# Mutating a minibinder against an Enterobacter glycosyltransferase

The landmark of this site is a phenylalanine in a target loop rich in aromatic residues and prolines. The target is a glycosyltransferase family 2 protein from Enterobacter hormaechei, possibly just one domain of it, and the binder has 70 residues in three helices. All structures and binding effects here come from computation, not experiment.

Target sequence: MANRTISVSVVIPVYNCETTIKKTIDSVLAQDNLDFEVIIVDDGSTDRSAEIITKYEDARIRYFYQENSGISSALNYGISQSNAEFIARIDGDDVALPNRLKVQYEILKRNIRVCLVGTAVDYINSQGVIIGRTFPYIFPFSASNILLQQNLYAHPSVMFRKDIFLKAGGYPNELSGICEDYYLWTRMIKFGKMINLSESLTQYRISEGQITDWVPSKEYYRLIRKIISCDVIDSRLVSKLKRN

Starting binder: MSEARKKLLKLYESFKKEKEKAKKDMKKSKSPERLFANAEYYKTILLNIKEAIKLIKNGSEEEIEEYFGY

A model of the two together, with the target as the first chain:
């Protein structure tokens, strides 16, 4: 990578994604009209994920392994290894649609006050069939107030400035798998505008089990809001949240 | 009224149409995943409608113009 300007670092955390990871990687490698690297952090997979990933011979792919430590740890490590000014992230079971990286890159490049660009996403089932989509929140003026109550940015759809990510303190390991993205958004928005495009540029995979196995209560969301409202993460609140 | 404000009113009307479509889509949902997706769509439309109303009633021309041109 020396002597080459890389516009975007795509960071992909992976844990047991053997059935989906090939489609995810292929969709990222198909992105066009910019230079990018692909940083894959394997968070201790026990299936064939590593075998599938390491068969790729594309020089843009950089594979890292860690013992299972959670998505925040994998993302923070992947970003620490990144060489580009802008970070795009996508999960190992999602799909990047054509032109995603170029569209988001151009907006960030032209608009120094924008620190994050999210998009609409298509929801896909385990077979890759589109079953719905999001309607993203599009008014950046009041986003900081709305973030006090709810998340506004789909984590697999975002591209953001690495320097603002670092200023915001990165992903909190204490909240890994719960609300690490939402927490980070509430910190990053203090340093720049965060916007959503209405264009769908990512397919977000969800499963029937994900939806039907657990439905969060009002108290669960109240605990999350308490956690994100404080400068210091309260481990007692996190423990209470995990028991729900 | 200004061009930006005309665009905002037009956008607000489009949100109202999307709200009604989202209500129908929720009633037609045949699986938990489709219901989840349609409910999220509806909830976010309502959020956009509420903000549009606030901007229409109380927004300065500068605020409205900034929305339409990053």
């Amino acid at each position: 990578m020396a002597n080459r300007t890389i516009s975007v670092s795509v960071v992909i955390p992976v844990y047991n994604c053997e059935t989906t990871i090939k489609k995810t990687i292929d969709s990222v490698l198909a992105q066009d009209n910019l230079d990018f690297e692909v940083i894959i952090v394997d968070d201790g997979s026990t299936d064939r994920s590593a075998e599938i990933i390491t068969k790729y011979e594309d020089a843009r792919i950089r594979y890292f392994y860690q013992e299972n430590s959670g998505i925040s740890s994998a993302l923070n490590y992947g970003i620490s290894q990144s060489n580009a000014e802008f970070i795009a992230r996508i999960d190992g079971d999602d799909v990047a649609l054509p032109n995603r990286l170029k569209v988001q890159y151009e907006i960030l490049k032209r608009n120094i006050r924008v620190c994050l660009v999210g998009t609409a996403v298509d929801y896909i089932n385990s077979q890759g069939v589109i079953i719905g989509r999001t309607f993203p929140y599009i008014f950046p003026f009041s986003a900081s107030n709305i973030l006090l109550q709810q998340n506004l940015y789909a984590h697999p759809s975002v591209m953001f400035r690495k320097d603002i990510f670092l200023k915001a303190g990165g992903y909190p390991n204490e909240l890994s798998g719960i609300c690490e993205d939402y927490y980070l958004w509430t910190r990053m928005i203090k340093f720049g505008k965060m916007i959503n495009l209405s264009e769908s540029l990512t397919q977000y995979r969800i499963s029937e089990g994900q939806i039907t196995d657990w439905v969060p209560s009002k108290e669960y969301y109240r605990l999350i809001r308490k956690i994100i409202s404080c400068d210091v993460i309260d481990s007692r609140l996190v423990s209470k949240l995990k028991r729900n | 009224m200004s061009e930006a404000r005309k665009k905002l009113l037009k956008l607000y009307e489009s949100f109202k149409k999307e709200k009604e479509k989202a209500k129908k889509d929720m009633k037609k949902s045949k699986s938990p995943e489709r219901l989840f997706a349609n409910a999220e769509y509806y909830k976010t439309i309502l959020l956009n409608i509420k903000e549009a109303i606030k901007l229409i009633k109380n927004g300065s021309e500068e605020e409205i113009e900034e929305y339409f041109g990053y």

That phenylalanine is the target's F135. Every mutation is in the binder, and each mutant is compared with the baseline, meaning the best design so far.

## F15N, E63Q and Y70Q

F15, on helix 1, lies against the target's F135, I138 and F139. E63, on helix 3, touches target F141, while the terminal Y70 has no regular partner. The combination appears severely detrimental to predicted binding.

N15 reaches only F135, and neither glutamine holds a contact. Putting a small amide in a greasy patch is a likely cost, though the mutations aren't tested separately.

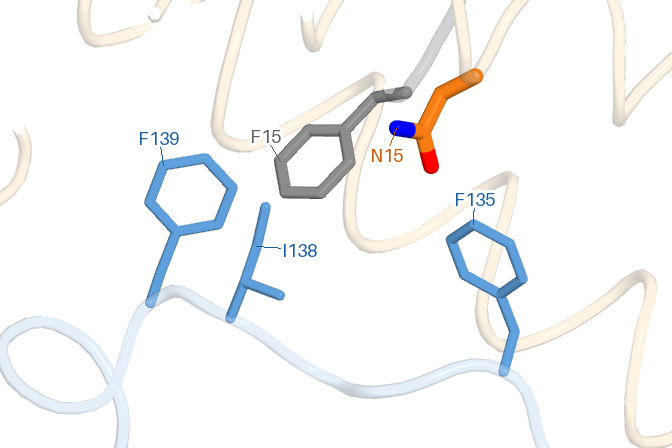
F15N beside target F135, I138 and F139, with the old side chain gray, the new one orange and the target blue. The close-ups each come from a single predicted structure, whose polar contacts are dashed; the description keeps to bonds found in a majority of the models.

## Y41L and N48S

Both positions are on helix 2. Y41 covers target R133, T134 and F135. N48 touches F135 and Y137 and hydrogen-bonds to the backbone of P136 and I138. Scoring the pair suggests far poorer binding.

No reliable pose emerges, so there are no new contacts to inspect. Serine may be too short to bridge those backbone groups, and leucine offers less surface than tyrosine.

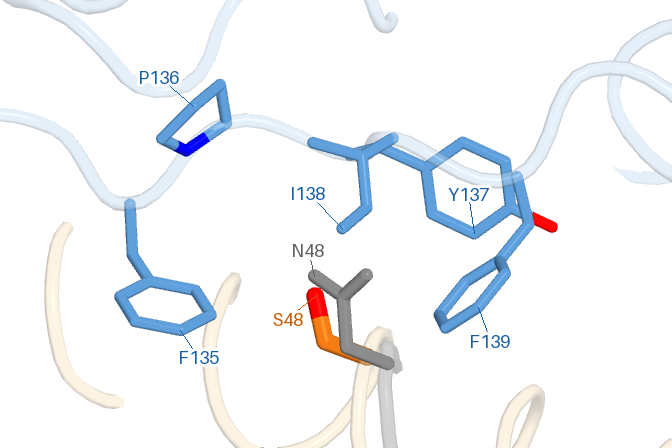
N48S with the target loop from F135 to F139.

## F36L and N48W

F36, on helix 2, sits against target Y123, I206 and I211, and N48 again starts with its backbone bonds. This variant should bind much less tightly than the baseline.

Its placement is also too uncertain to interpret. Tryptophan probably cannot reproduce the amide's bonding in that space, and F36L may add to the damage.

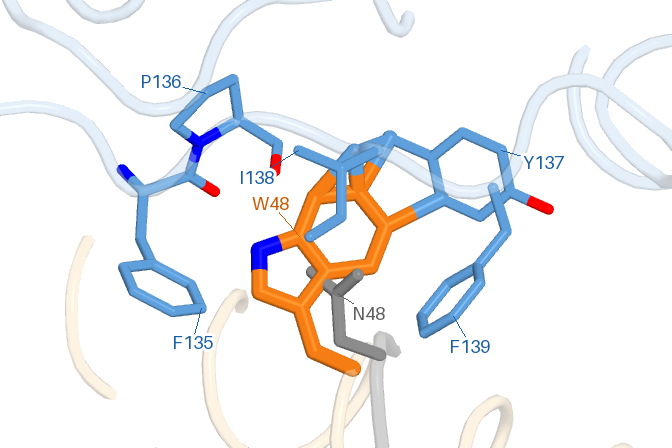
N48W with target F135 through F139.

## R34M and N48I

R34, on helix 2, rests on target I131, and N48 links to the loop backbone. Given these mutations, the model would expect greatly diminished binding.

M34 keeps the I131 contact, and I48 touches F135, Y137 and F139, but the hydrogen bonds are gone. Small, large and hydrophobic replacements all fare badly, which points to asparagine's bonding geometry, although each comes with a second mutation.

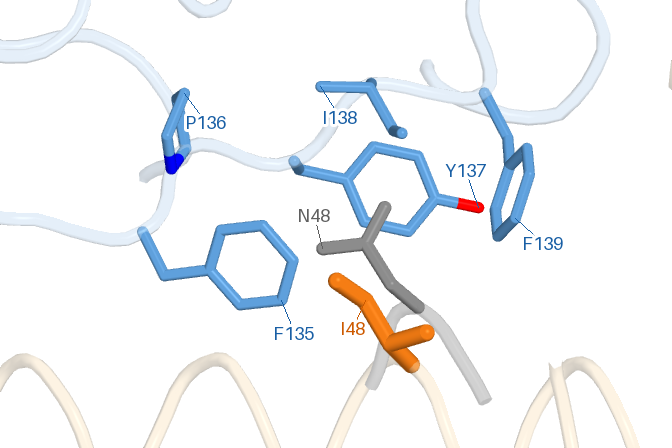
N48I alongside target residues F135 to F139.

## F15L and L47M

F15 contacts the target's F135, I138 and F139, and L47, on helix 2, contacts Y137 and I146. What the pair does, basically, is leave predicted binding as it was, so the baseline stays.

L15 retains F135 and F139, while M47 keeps Y137 and trades I146 for L152. Compared with the F15N mutant, this suggests that position 15 needs hydrophobic bulk more than a ring.

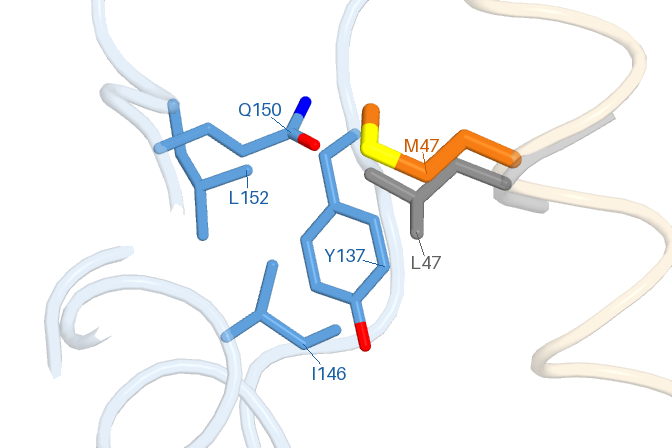
L47M near target Y137, I146, Q150 and L152.

## I45E and E63N

I45, on helix 2, leans on target F135, and E63 on F141. Once these mutations are in, computed affinity is far lower.

Both new residues keep those partners, but binder N48 loses touch with F135. Burying a carboxylate beside that ring is plausibly expensive, though E63N could contribute.

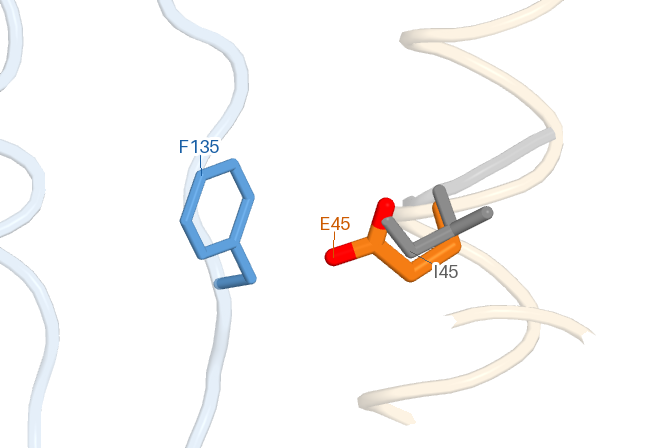
I45E next to target F135.

## F36I and Y41F

F36 meets target Y123, I206 and I211, and Y41 spans R133 to F135. The pair appears detrimental to modelled binding.

F41 preserves the tyrosine's contacts. I36 keeps I211 but swaps its other partners for W214 and V215, and binder P32 leaves target T212. That rearrangement makes F36I the likelier cause, without clearing the missing hydroxyl.

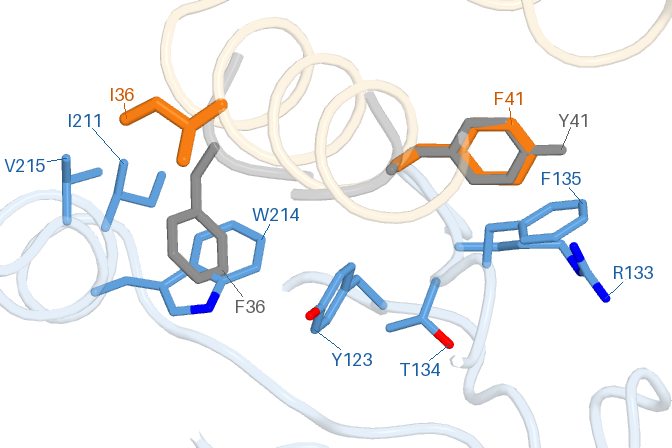
F36I and Y41F amid target Y123, R133 to F135, I211, W214 and V215.

## I45V and Y67A

I45 touches target F135, and Y67, on helix 3, lies across I138, F139 and P140. Scoring this mutant suggests better binding, and it becomes the baseline.

V45 still meets F135, while A67 only grazes F139 to F141. Binder F68 now reaches F139 and Y70 reaches V114, although the salt bridge from binder E66 to K193 is lost. Removing the large ring may let the binder's tail settle against the target.

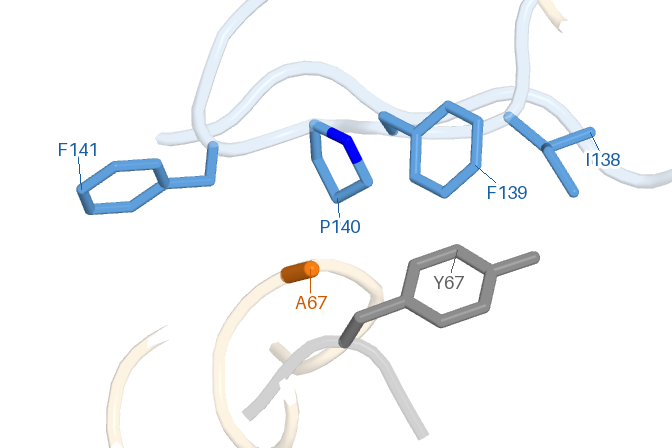
Y67A beside target I138, F139, P140 and F141.

## E18M, E33N and E51Q

E18, on helix 1, touches target F135. On helix 2, E33 touches I131, and E51 contacts Y137 and F139 while hydrogen-bonding to S142. The variant should bind about as well as the baseline, and it is not kept.

M18 stays on F135, N33 adds I211, and Q51 loses the S142 bond. None of these charges seems essential, unless gains and losses cancel.

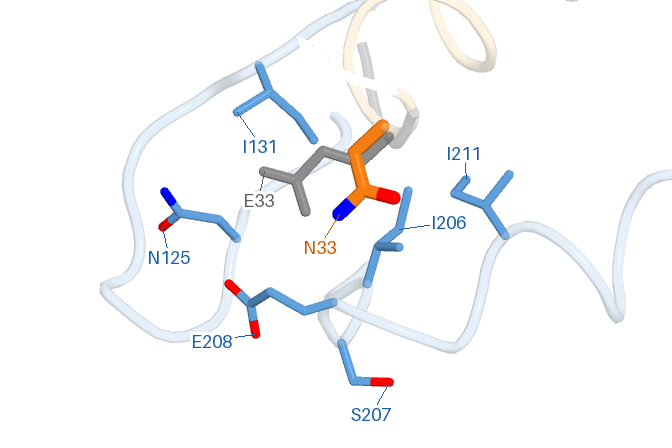
E33N among target N125, I131, I206, S207, E208 and I211.

## L8I and F68L

L8, on helix 1, and F68, on helix 3, both touch target F139. Given this pair, the model would expect diminished binding.

I8 keeps its contact, but L68 has none that lasts, and binder Y70 comes away from target N111, V114 and I195. The F68 ring may help position the tail.

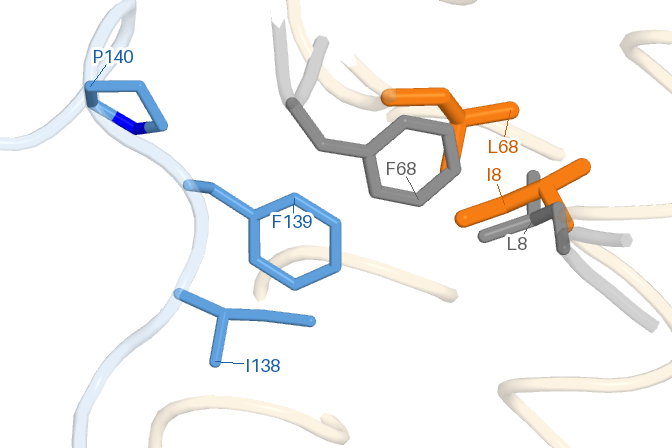
L8I and F68L near target I138, F139 and P140.

## E33L and A37I

On helix 2, E33 touches target I131 and A37 touches Y123. What these mutations do is boost predicted binding, so both are carried forward.

L33 spreads over I131, I206 to E208 and I211, while I37 adds I131 and G132. Binder R34 gains a hydrogen bond to the I131 backbone. Fuller hydrophobic packing is the likely reason, since removing the charge with E33N, in another combination, brought no gain.

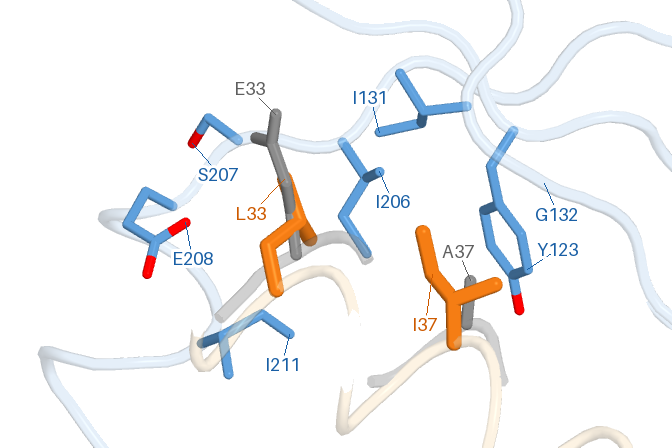
E33L and A37I against target Y123, I131, G132, I206 to E208 and I211.

## E18D and R34K

E18 contacts target F135, and R34 both rests on I131 and bonds to its backbone. The pair appears inconsequential for predicted binding and is set aside.

D18 still reaches F135, whereas K34 loses the bond and only brushes I131. That hydrogen bond therefore looks dispensable.

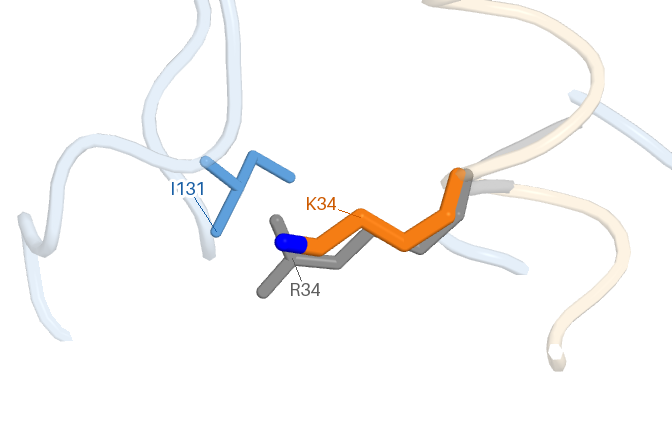
R34K beside target I131.

## V45A and G69K

V45 touches target F135, and the backbone of G69, in the tail, hydrogen-bonds to K193. Scoring suggests essentially unchanged binding, so the baseline stands.

A45 still meets F135, while K69 loses the bond and skims N111. Position 45 seems to accept nonpolar residues of several sizes.

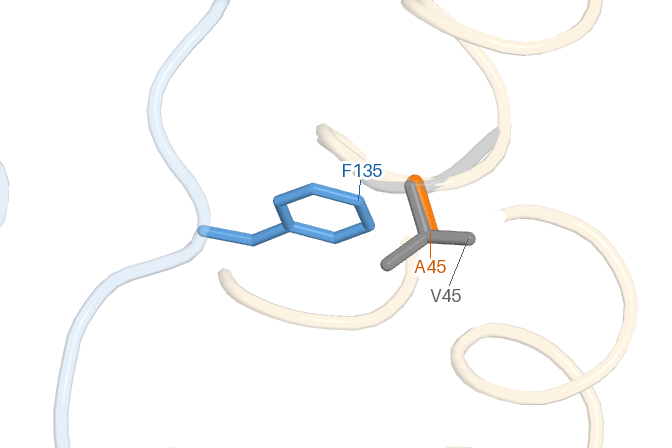
V45A facing target F135.

## L11F and A67Y

L11, on helix 1, contacts target I138, and A67 lightly touches F139 to F141. This variant should bind less tightly than the baseline.

F11 keeps I138, and the restored Y67 meets I138 and P140. The contacts don't explain the decline, but it fits the earlier hint that position 67 is better small. L11F may share responsibility.

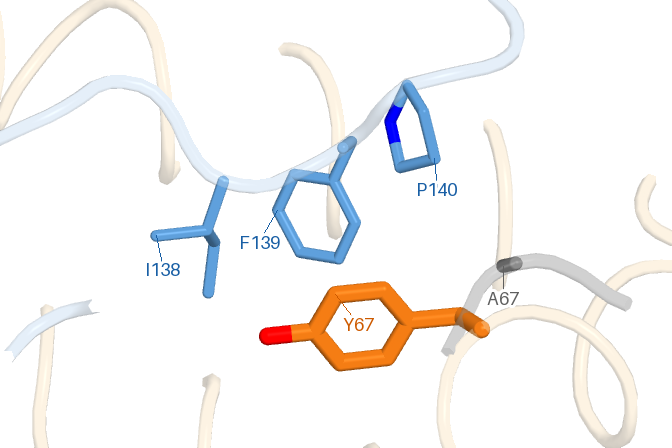
A67Y by target I138, F139 and P140, with the old binder laid onto the new pose.

## T44G, G69K and Y70F

T44, on helix 2, touches target F135, P136 and Y137. G69 bonds to K193 through its backbone, and Y70 sits among I107, N111, V114 and I195. Given all three mutations, the model would expect improved binding, and they are kept.

G44 makes only slight contact with F135, as does K69 with N111. F70 retains the tyrosine's partners and adds P140. Losing the hydroxyl may suit this mostly nonpolar pocket, or glycine may make room for the loop; neither is isolated.

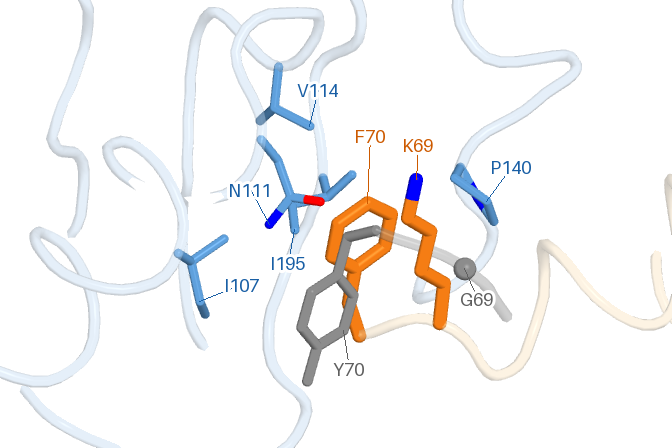
Y70F and G69K near target I107, N111, V114, P140 and I195, with the old binder laid onto the new pose.

## What the target wants

That last mutant is the best overall, carrying E33L, A37I, T44G, I45V, Y67A, G69K and Y70F. It is predicted to bind far better than the start, with a confidently modelled interface.

Final binder: MSEARKKLLKLYESFKKEKEKAKKDMKKSKSPLRLFINAEYYKGVLLNIKEAIKLIKNGSEEEIEEAFKF

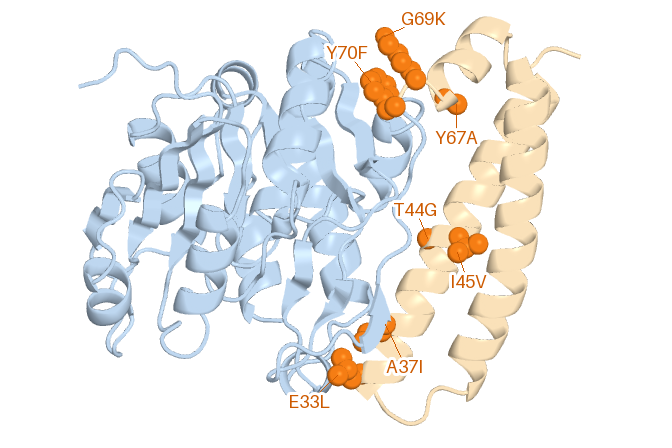
The final complex, with the target pale blue, the binder pale orange and the mutated side chains as orange spheres.

The predictions favor asparagine at binder position 48, bonding to the backbone of target P136 and I138. Around it, target F135 and F139 suit a nonpolar cover: phenylalanine or leucine at binder 15, an aromatic at 41 and a modest hydrophobe at 45.

On one flank, binder L33, F36 and I37 fill the patch around target Y123, I131, I206 and I211. On the other, the predictions favor a small residue at binder 67, phenylalanine retained at 68 and another at 70, near target V114 and I195. Binder positions 18, 34 and 51 look more forgiving.

Although mutations were only tested in groups, the results argue against replacing N48, putting polar side chains at 15 or 45, shrinking F36 or restoring bulk at 67.